Scientist: The target is a four helix bundle protein from unclassified Chloroflexota, possibly one domain of it, with this sequence: MPFRFEGLEIWHKAREFSAHIYEVTAKFPQHELYGLANQMNRASNAVALLIAEGAGLDTNALFNHRLGLAVGETFEVVSGSFLALDRKYLTAEKQAEIYEWGDELARKINAFRNTLR

The starting nanobody, numbered sequentially along the chain like the target, is: QVQLVESGGRLVQTGGSLRLSCAASGDTFSINLMGWFRQAPGKEREFVAAINLVVDKPYYADSVAGRFTISRDNAKNTVALQMNSLKPEDTAIYYCAAPDLTTSSRGDIYWGQGTQVTVSS

Predicted complex (target, then binder):
Amino acid sequence: MPFRFEGLEIWHKAREFSAHIYEVTAKFPQHELYGLANQMNRASNAVALLIAEGAGLDTNALFNHRLGLAVGETFEVVSGSFLALDRKYLTAEKQAEIYEWGDELARKINAFRNTLR
Amino acid sequence: QVQLVESGGRLVQTGGSLRLSCAASGDTFSINLMGWFRQAPGKEREFVAAINLVVDKPYYADSVAGRFTISRDNAKNTVALQMNSLKPEDTAIYYCAAPDLTTSSRGDIYWGQGTQVTVSS
């Protein structure tokens, strides 16, 4: 039997988001490897991990709280992309792509949270 | 928690070769980057090499580029550092390091205990 989180579109979207962020941060300068790149990678992973953790909790209220934290981690990734743009680690086009992907993911997570009522 | 265990440090002659290994154990789901730092007596710890385990991209400090190779071993969560053309300047304690990517992390880094590499002239 698959885990409950495997059936969630938001979990699959969060995985795709994290994979994309890892590809982006791999191009950052070496001195960011344990800095900004690490911080963005951590936050991007946390989105998927919080969704999966929440799906295993006993109540919709507990699940909803974890999903709120997942939205926060999504915002952290998007905020980090602005910092990376300021430092010229990525192009404006790439930053806009991350911005749009993060916005869509956050909206999907929040839409799912509304179904937990 | 994650534990990192280095092995392979020893005394070698100038021009020699040495292979270091770092094995990660415990809750390793959060480990997507593994690498090496070194610290010579009286100096600050400096970056040597790392590998992004998601995209298989290696990184090297300028001082070791072309002489050292970092790779993933066949065993999961294990990386190796092949050190060729060793110089006395490579003498240091070598530490394995991996960032903690769990949701509770605020940029924490797991460190190994260190393994001594000594290059004699």

Colleague: Every structure and effect here comes from computational prediction, and none has been confirmed by experiment.

Scientist: What happens with Y59E in the binder's CDR2, together with P99V in CDR3?

Colleague: Predicted affinity falls. In the starting design, Y59 hydrogen-bonds to the backbone of the target's A26 and rests against its L33, while P99 sits against the target's Y34 and N38. The variant has no reliable pose, so its contacts are unknown. Losing either ring could matter, but this pair cannot separate them. The starting design remains the baseline.

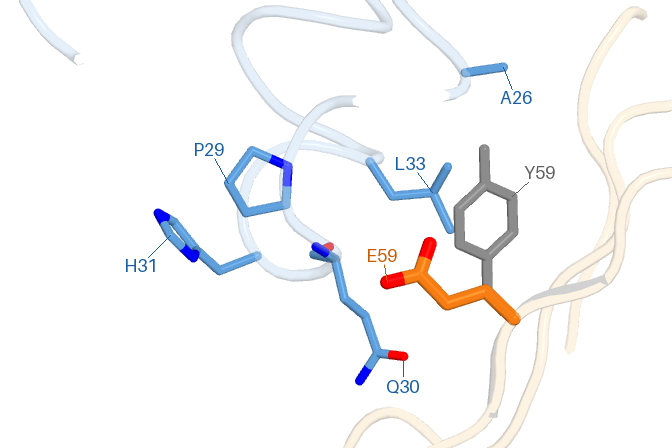
Y59E is laid onto the earlier pose near target A26, Q30 and L33, with the old side chain gray, the new one orange and target residues blue. Each close-up shows one of several predicted models, with close polar atoms joined by dashes; some don't hold up in repeat predictions, and the text doesn't count them.

Scientist: And L101I, in CDR3?

Colleague: Predicted affinity is about the same. Leucine lies against the target's R42, whereas isoleucine only grazes it. Both are hydrophobic and equal in size, and the looser contact seems to cost little. The baseline keeps leucine.

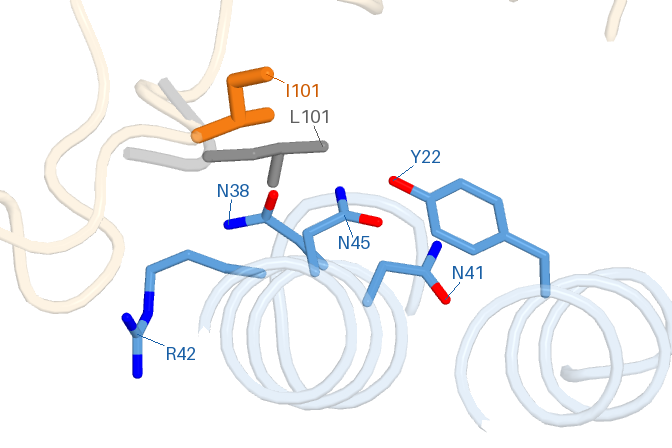
L101I is shown with target N38, N41 and R42.

Scientist: How about A97W, at the base of CDR3?

Colleague: That variant is predicted to bind more weakly. A97 nestles against the target's Y34 and hydrogen-bonds to it through its own backbone. With tryptophan, the binder's placement becomes uncertain. I infer that the big indole ring crowds the space Y34 occupies, so alanine stays.

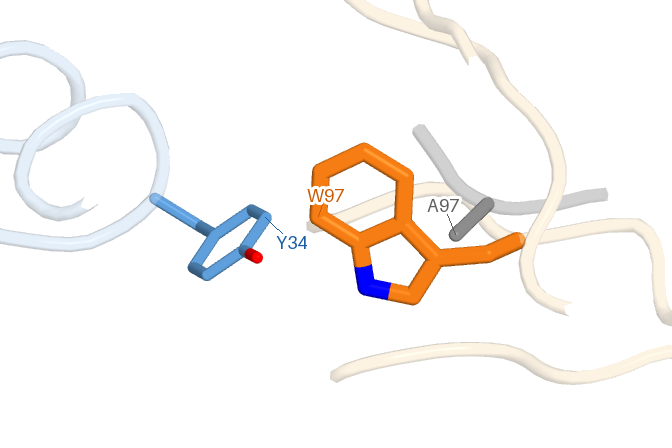
A97W is shown beside target Y34.

Scientist: What does N32Y do in CDR1?

Colleague: Predicted affinity rises. Asparagine touches the target's Y22 and hydrogen-bonds to it. Tyrosine gives up that bond but still leans on Y22, also lies against the target's N41, and hydrogen-bonds to its N38 and N41. A ring tipped with a hydroxyl seems well suited to this mix of aromatic and amide side chains. Although the binder's V55 loses contact with the target's E23, this variant becomes the baseline.

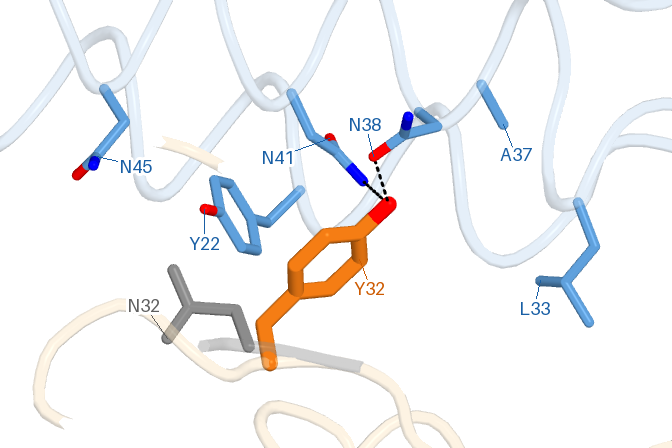
N32Y is shown with target Y22, N38 and N41.

Scientist: What about L53F, in CDR2?

Colleague: It is predicted to bind much more tightly. Neither leucine nor phenylalanine makes a lasting contact with the target, though the binder's nearby V55 now settles against the target's A26. The larger ring may support the loop in a better position, but the contacts alone don't explain a gain this large. F53 joins Y32 in the baseline.

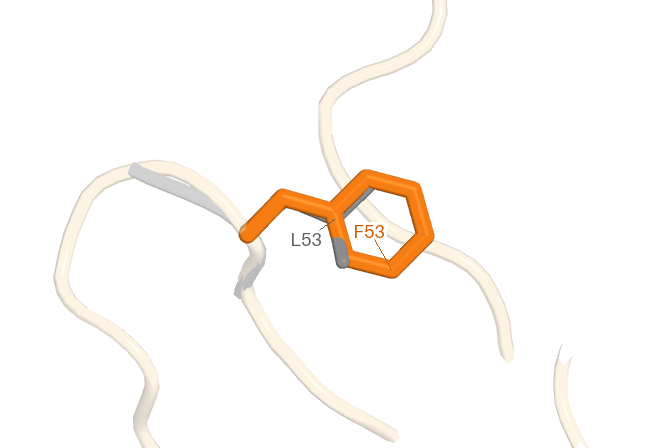
L53F is shown, with no target residue close enough to draw.

Scientist: Suppose P58L in CDR2 is combined with D100S in CDR3.

Colleague: The pair outperforms the baseline in silico. Position 58 has no consistent target contact with either residue. D100 only brushes the target's R42, while S100 hydrogen-bonds through its backbone to the target's N38. A small, neutral residue may help the loop settle there, but either change could be responsible for the gain. Both are carried forward.

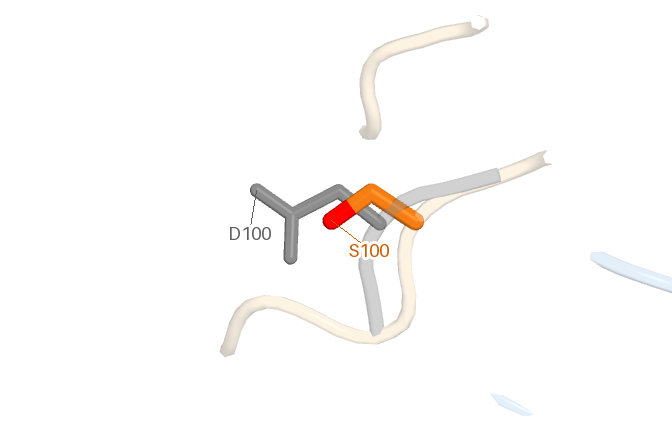
D100S is shown, with no target residue close enough to draw.

Scientist: Further along CDR3, how does I109W fare?

Colleague: Predicted affinity drops sharply. I109 is among the binder residues surrounding the target's Y34, and with tryptophan there is no dependable pose. As at position 97, a bulky ring probably leaves too little room for that tyrosine. The baseline retains isoleucine.

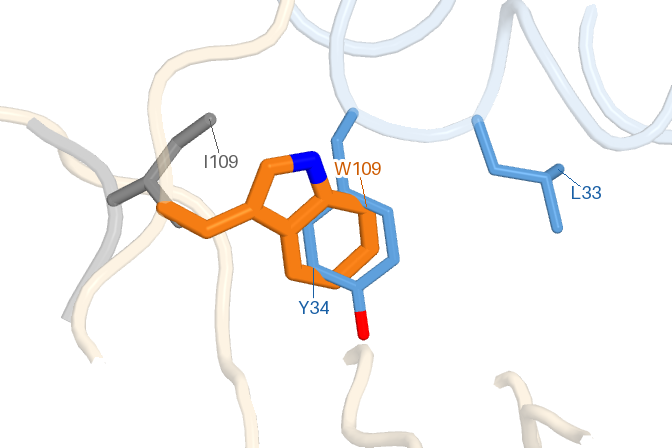
I109W is laid onto the earlier pose beside target L33 and Y34.

Scientist: What comes of V55I, in CDR2?

Colleague: It is predicted to bind far worse. In the current baseline, valine fits against both E23 and A26 on the target, while isoleucine keeps only A26. The difference is a single carbon, which suggests that the fit against this helix depends closely on shape. Valine stays.

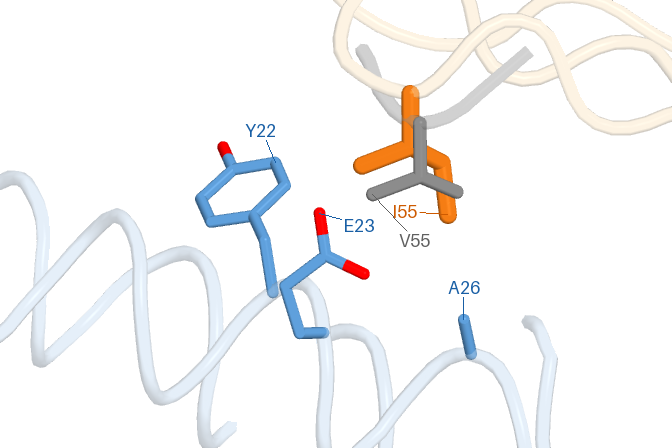
V55I is shown with target Y22, E23 and A26.

Scientist: And Y32N in CDR1, paired with T102G in CDR3?

Colleague: Predicted affinity decreases. Asparagine regains its hydrogen bond to the target's Y22, but the tyrosine's packing and bonds with the target's N38 and N41 disappear. T102 skims the target's R42, and glycine skims R42 and A46. Elsewhere, the binder's L101 loses the target's N41 and its T103 picks up the target's L50. I suspect position 32, though this variant doesn't isolate it. Neither change is kept.

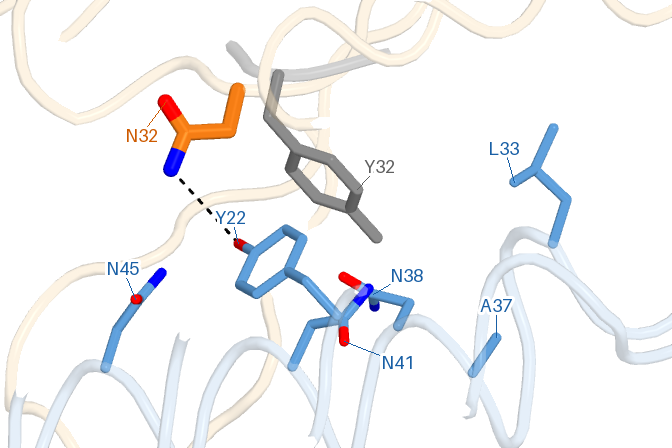
Y32N is shown near target Y22, N38 and N41.

Scientist: What does Y59Q do in CDR2?

Colleague: The variant is predicted to bind much more weakly. Glutamine still lies against the target's Q30 and L33, as tyrosine does, but loses the hydrogen bond to the backbone of the target's A26. The binder's own L33 also parts from the target's L33. Tyrosine's rigid ring probably holds its hydroxyl where a shorter, flexible side chain cannot substitute, which would fit the earlier variant containing Y59E too. Y59 remains.

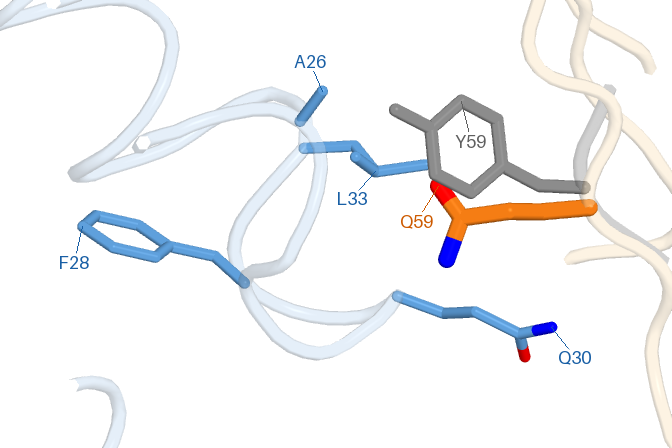
Y59Q is shown with target A26, Q30 and L33.

Scientist: How does P99L do, in CDR3?

Colleague: Predicted affinity falls steeply. Proline tucks against the target's Y34 and N38, and the leucine variant cannot be placed with confidence. Proline is compact and restricts the backbone, so leucine may both crowd the site and loosen the loop. The variant containing P99V is consistent with a need for proline's particular shape. The baseline is unchanged.

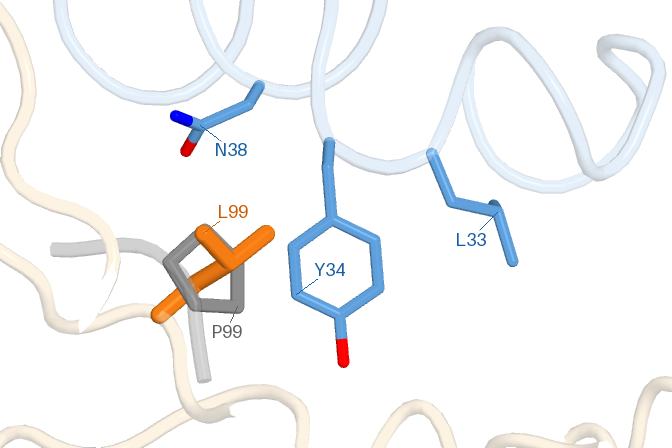
P99L is shown with target L33, Y34 and N38.

Scientist: What if L33Y in the binder's CDR1 comes with V54Y in CDR2?

Colleague: Together they underperform badly in silico. The binder's L33 normally meets the target's L33 and Y34, and V54 rests on the target's Y22. With both tyrosines, no trustworthy pose emerges. Larger, more polar side chains may disrupt these hydrophobic contacts, but I can't assign the loss to either one. Both are discarded.

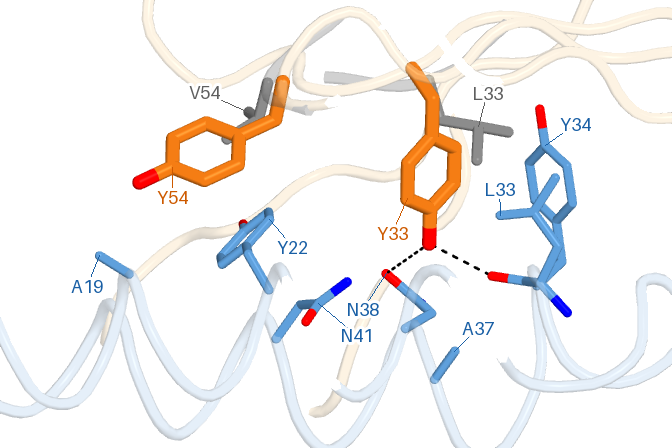
L33Y and V54Y are shown with target Y22, L33 and Y34.

Scientist: How about S104D with S105R, both in CDR3?

Colleague: Predicted affinity hardly moves. S104 has no regular target contact, and aspartate there just reaches the target's R42. S105 grazes R42, and arginine puts a second positive charge near it. The attraction and repulsion might offset each other, or both might be weak at the edge of the interface. The baseline keeps its serines.

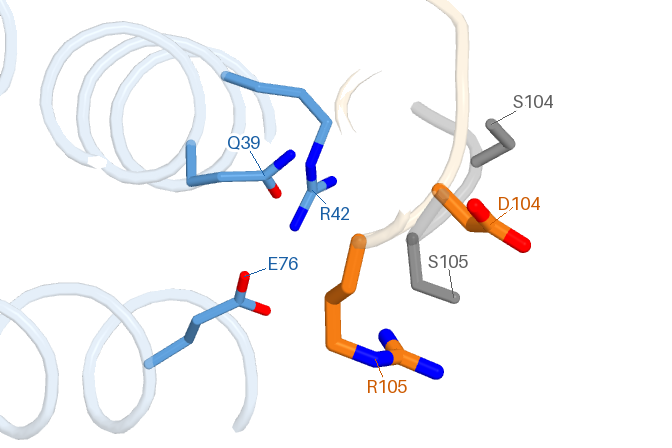
S104D and S105R are shown with target Q39, R42 and E76.

Scientist: What does Y32N do by itself?

Colleague: It is predicted to bind worse. Again, asparagine touches and hydrogen-bonds to the target's Y22 but misses N38 and N41, while the binder's L101 loses the target's N41 and its T103 gains the target's L50. So the reversion is enough to cause a loss without T102G. That supports the idea that tyrosine helps by reaching across these target residues, and Y32 stays.

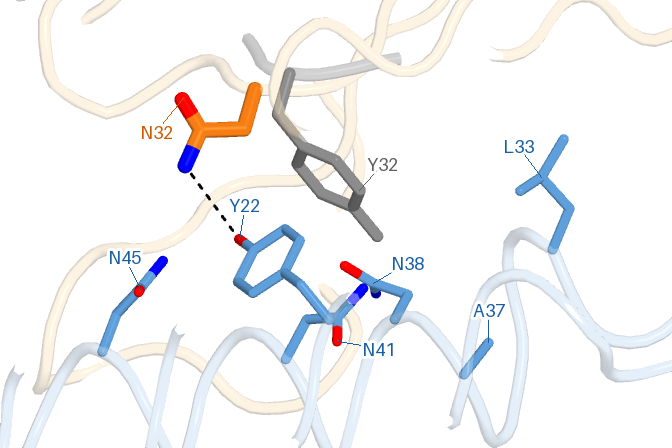
Y32N is shown with target Y22, N38 and N41.

Scientist: And V55T, in CDR2?

Colleague: Predicted affinity decreases greatly. Valine's packing against the target's E23 and A26 shrinks to a faint touch on A26, and a new contact between the binder's T103 and the target's L50 doesn't make up for it. Threonine is shaped like valine but has a hydroxyl in place of a methyl. Taken with V55I, this suggests the site needs both valine's size and its nonpolar surface. Valine is retained.

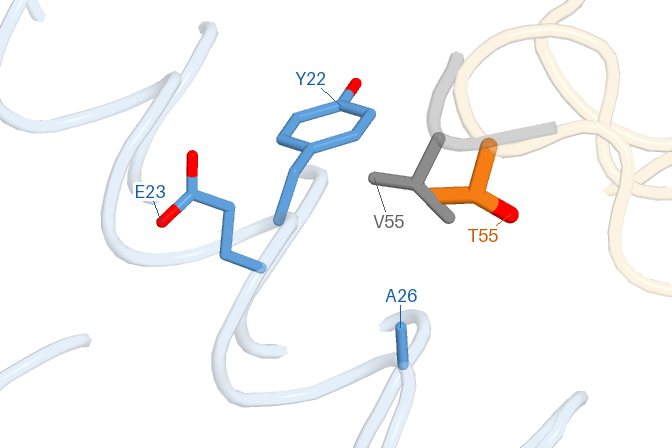
V55T is shown with target Y22, E23 and A26.

Scientist: What is the effect of S104R, in CDR3?

Colleague: It performs about like the baseline in silico. Neither serine nor arginine holds a contact with the target. Since the pair containing aspartate here is also neutral, the position probably faces solvent and tolerates either charge. The change isn't adopted.

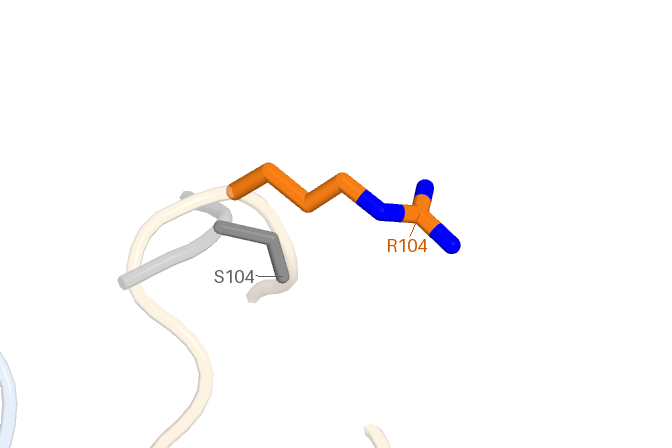
S104R is shown, with no target residue close enough to draw.

Scientist: And its neighbor, S105D?

Colleague: Predicted affinity is essentially unchanged. Serine lightly touches the target's R42, and aspartate makes no stable contact at all. An acid could in principle pair with that arginine, but no salt bridge appears. With arginine also tolerated here in the earlier pair, charge seems to matter little. S105 stays.

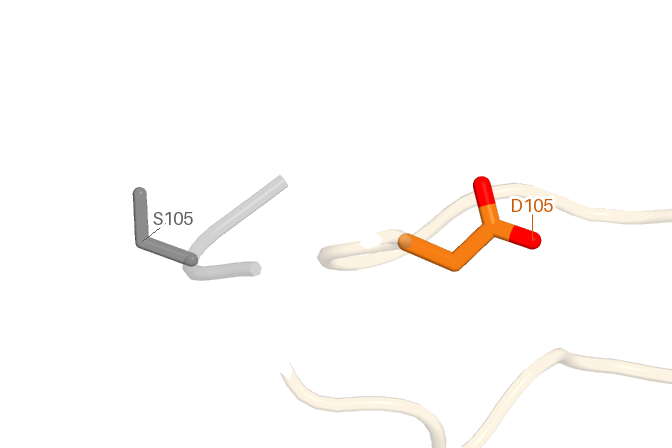
S105D is shown with the old binder laid onto the new pose and no target residue close enough to draw.

Scientist: What happens with V54I in CDR2 plus P99D in CDR3?

Colleague: That variant is predicted to bind far more weakly. In the baseline, V54 meets the target's Y22, and P99 meets its Y34 and N38. After the changes, the pose is too uncertain to read. Replacing proline's ring with a charged side chain is a plausible cause, given P99L, but V54I may contribute. Neither is carried forward.

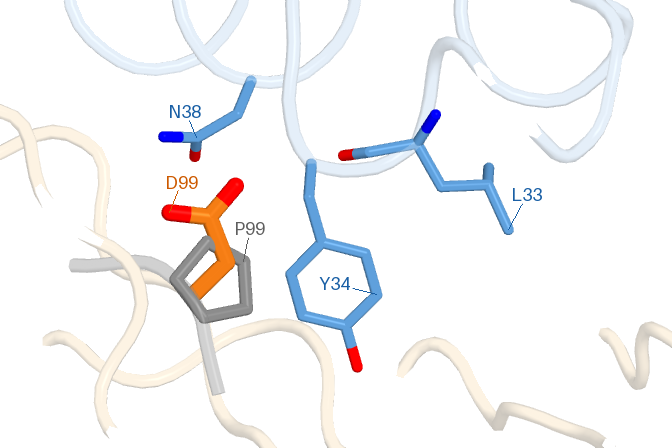
P99D is laid onto the earlier pose beside target L33, Y34 and N38.

Scientist: How does P99F fare?

Colleague: It underperforms by a wide margin in silico. Phenylalanine might be expected to stack with the target's Y34, but proline's contacts with Y34 and N38 give way to an unresolved pose. Every variant replacing this proline loses a reliable pose, including those with leucine or phenylalanine alone. Its compact ring and backbone constraint probably matter more than added hydrophobic surface, so it stays.

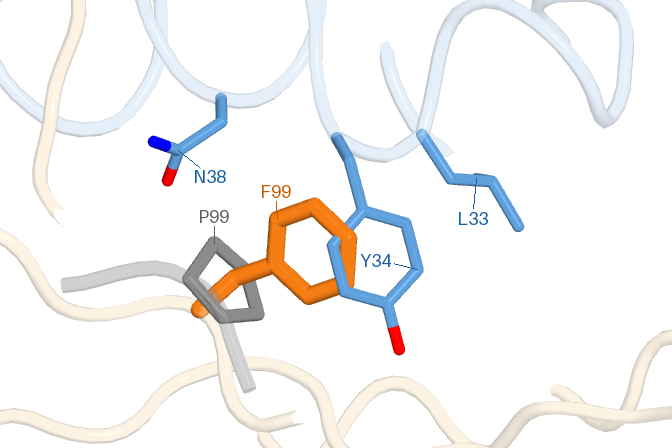
P99F is laid onto the earlier pose beside target L33, Y34 and N38.

Scientist: Which design comes out best overall?

Colleague: The one carrying N32Y, L53F, P58L and D100S. It has a confidently modelled interface and is predicted to bind much more tightly than the starting nanobody. Its sequence is: QVQLVESGGRLVQTGGSLRLSCAASGDTFSIYLMGWFRQAPGKEREFVAAINFVVDKLYYADSVAGRFTISRDNAKNTVALQMNSLKPEDTAIYYCAAPSLTTSSRGDIYWGQGTQVTVSS

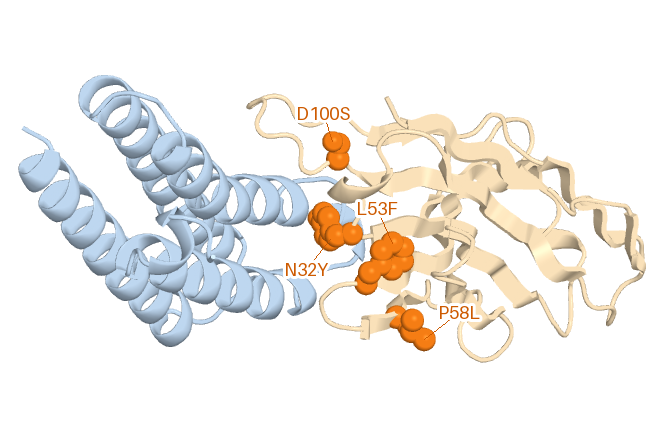
The final complex shows the target in pale blue, the binder in pale orange and the side chains that differ from the start as orange spheres.

Scientist: So what does this target want from a binder?

Colleague: The predictions favor a close fit around the target's loop residue Y34. The binder surrounds it with L33, F37, A97, P99 and I109, and hydrogen-bonds to it through the backbones of G35 and A97. That arrangement appears to need a small residue at 97, proline at 99 and a moderate aliphatic side chain at 109.

Along the target's helices, they favor tyrosine at binder position 32, spanning the target's Y22, N38 and N41, and valine at 55 against its E23 and A26. Tyrosine at 59 bonds to the target's A26 backbone and joins the binder's F47 against the target's Q30 and L33. Phenylalanine is preferred at 53, apparently indirectly, while L58 and S100 are supported only as a pair.

Binder position 101 accepts leucine or isoleucine, and charges at 104 and 105 bring no predicted gain. The changes to avoid are bulky rings crowding the target's Y34, replacing the binder's P99, trading its Y32 or Y59 for shorter polar residues, and making V55 larger or more polar.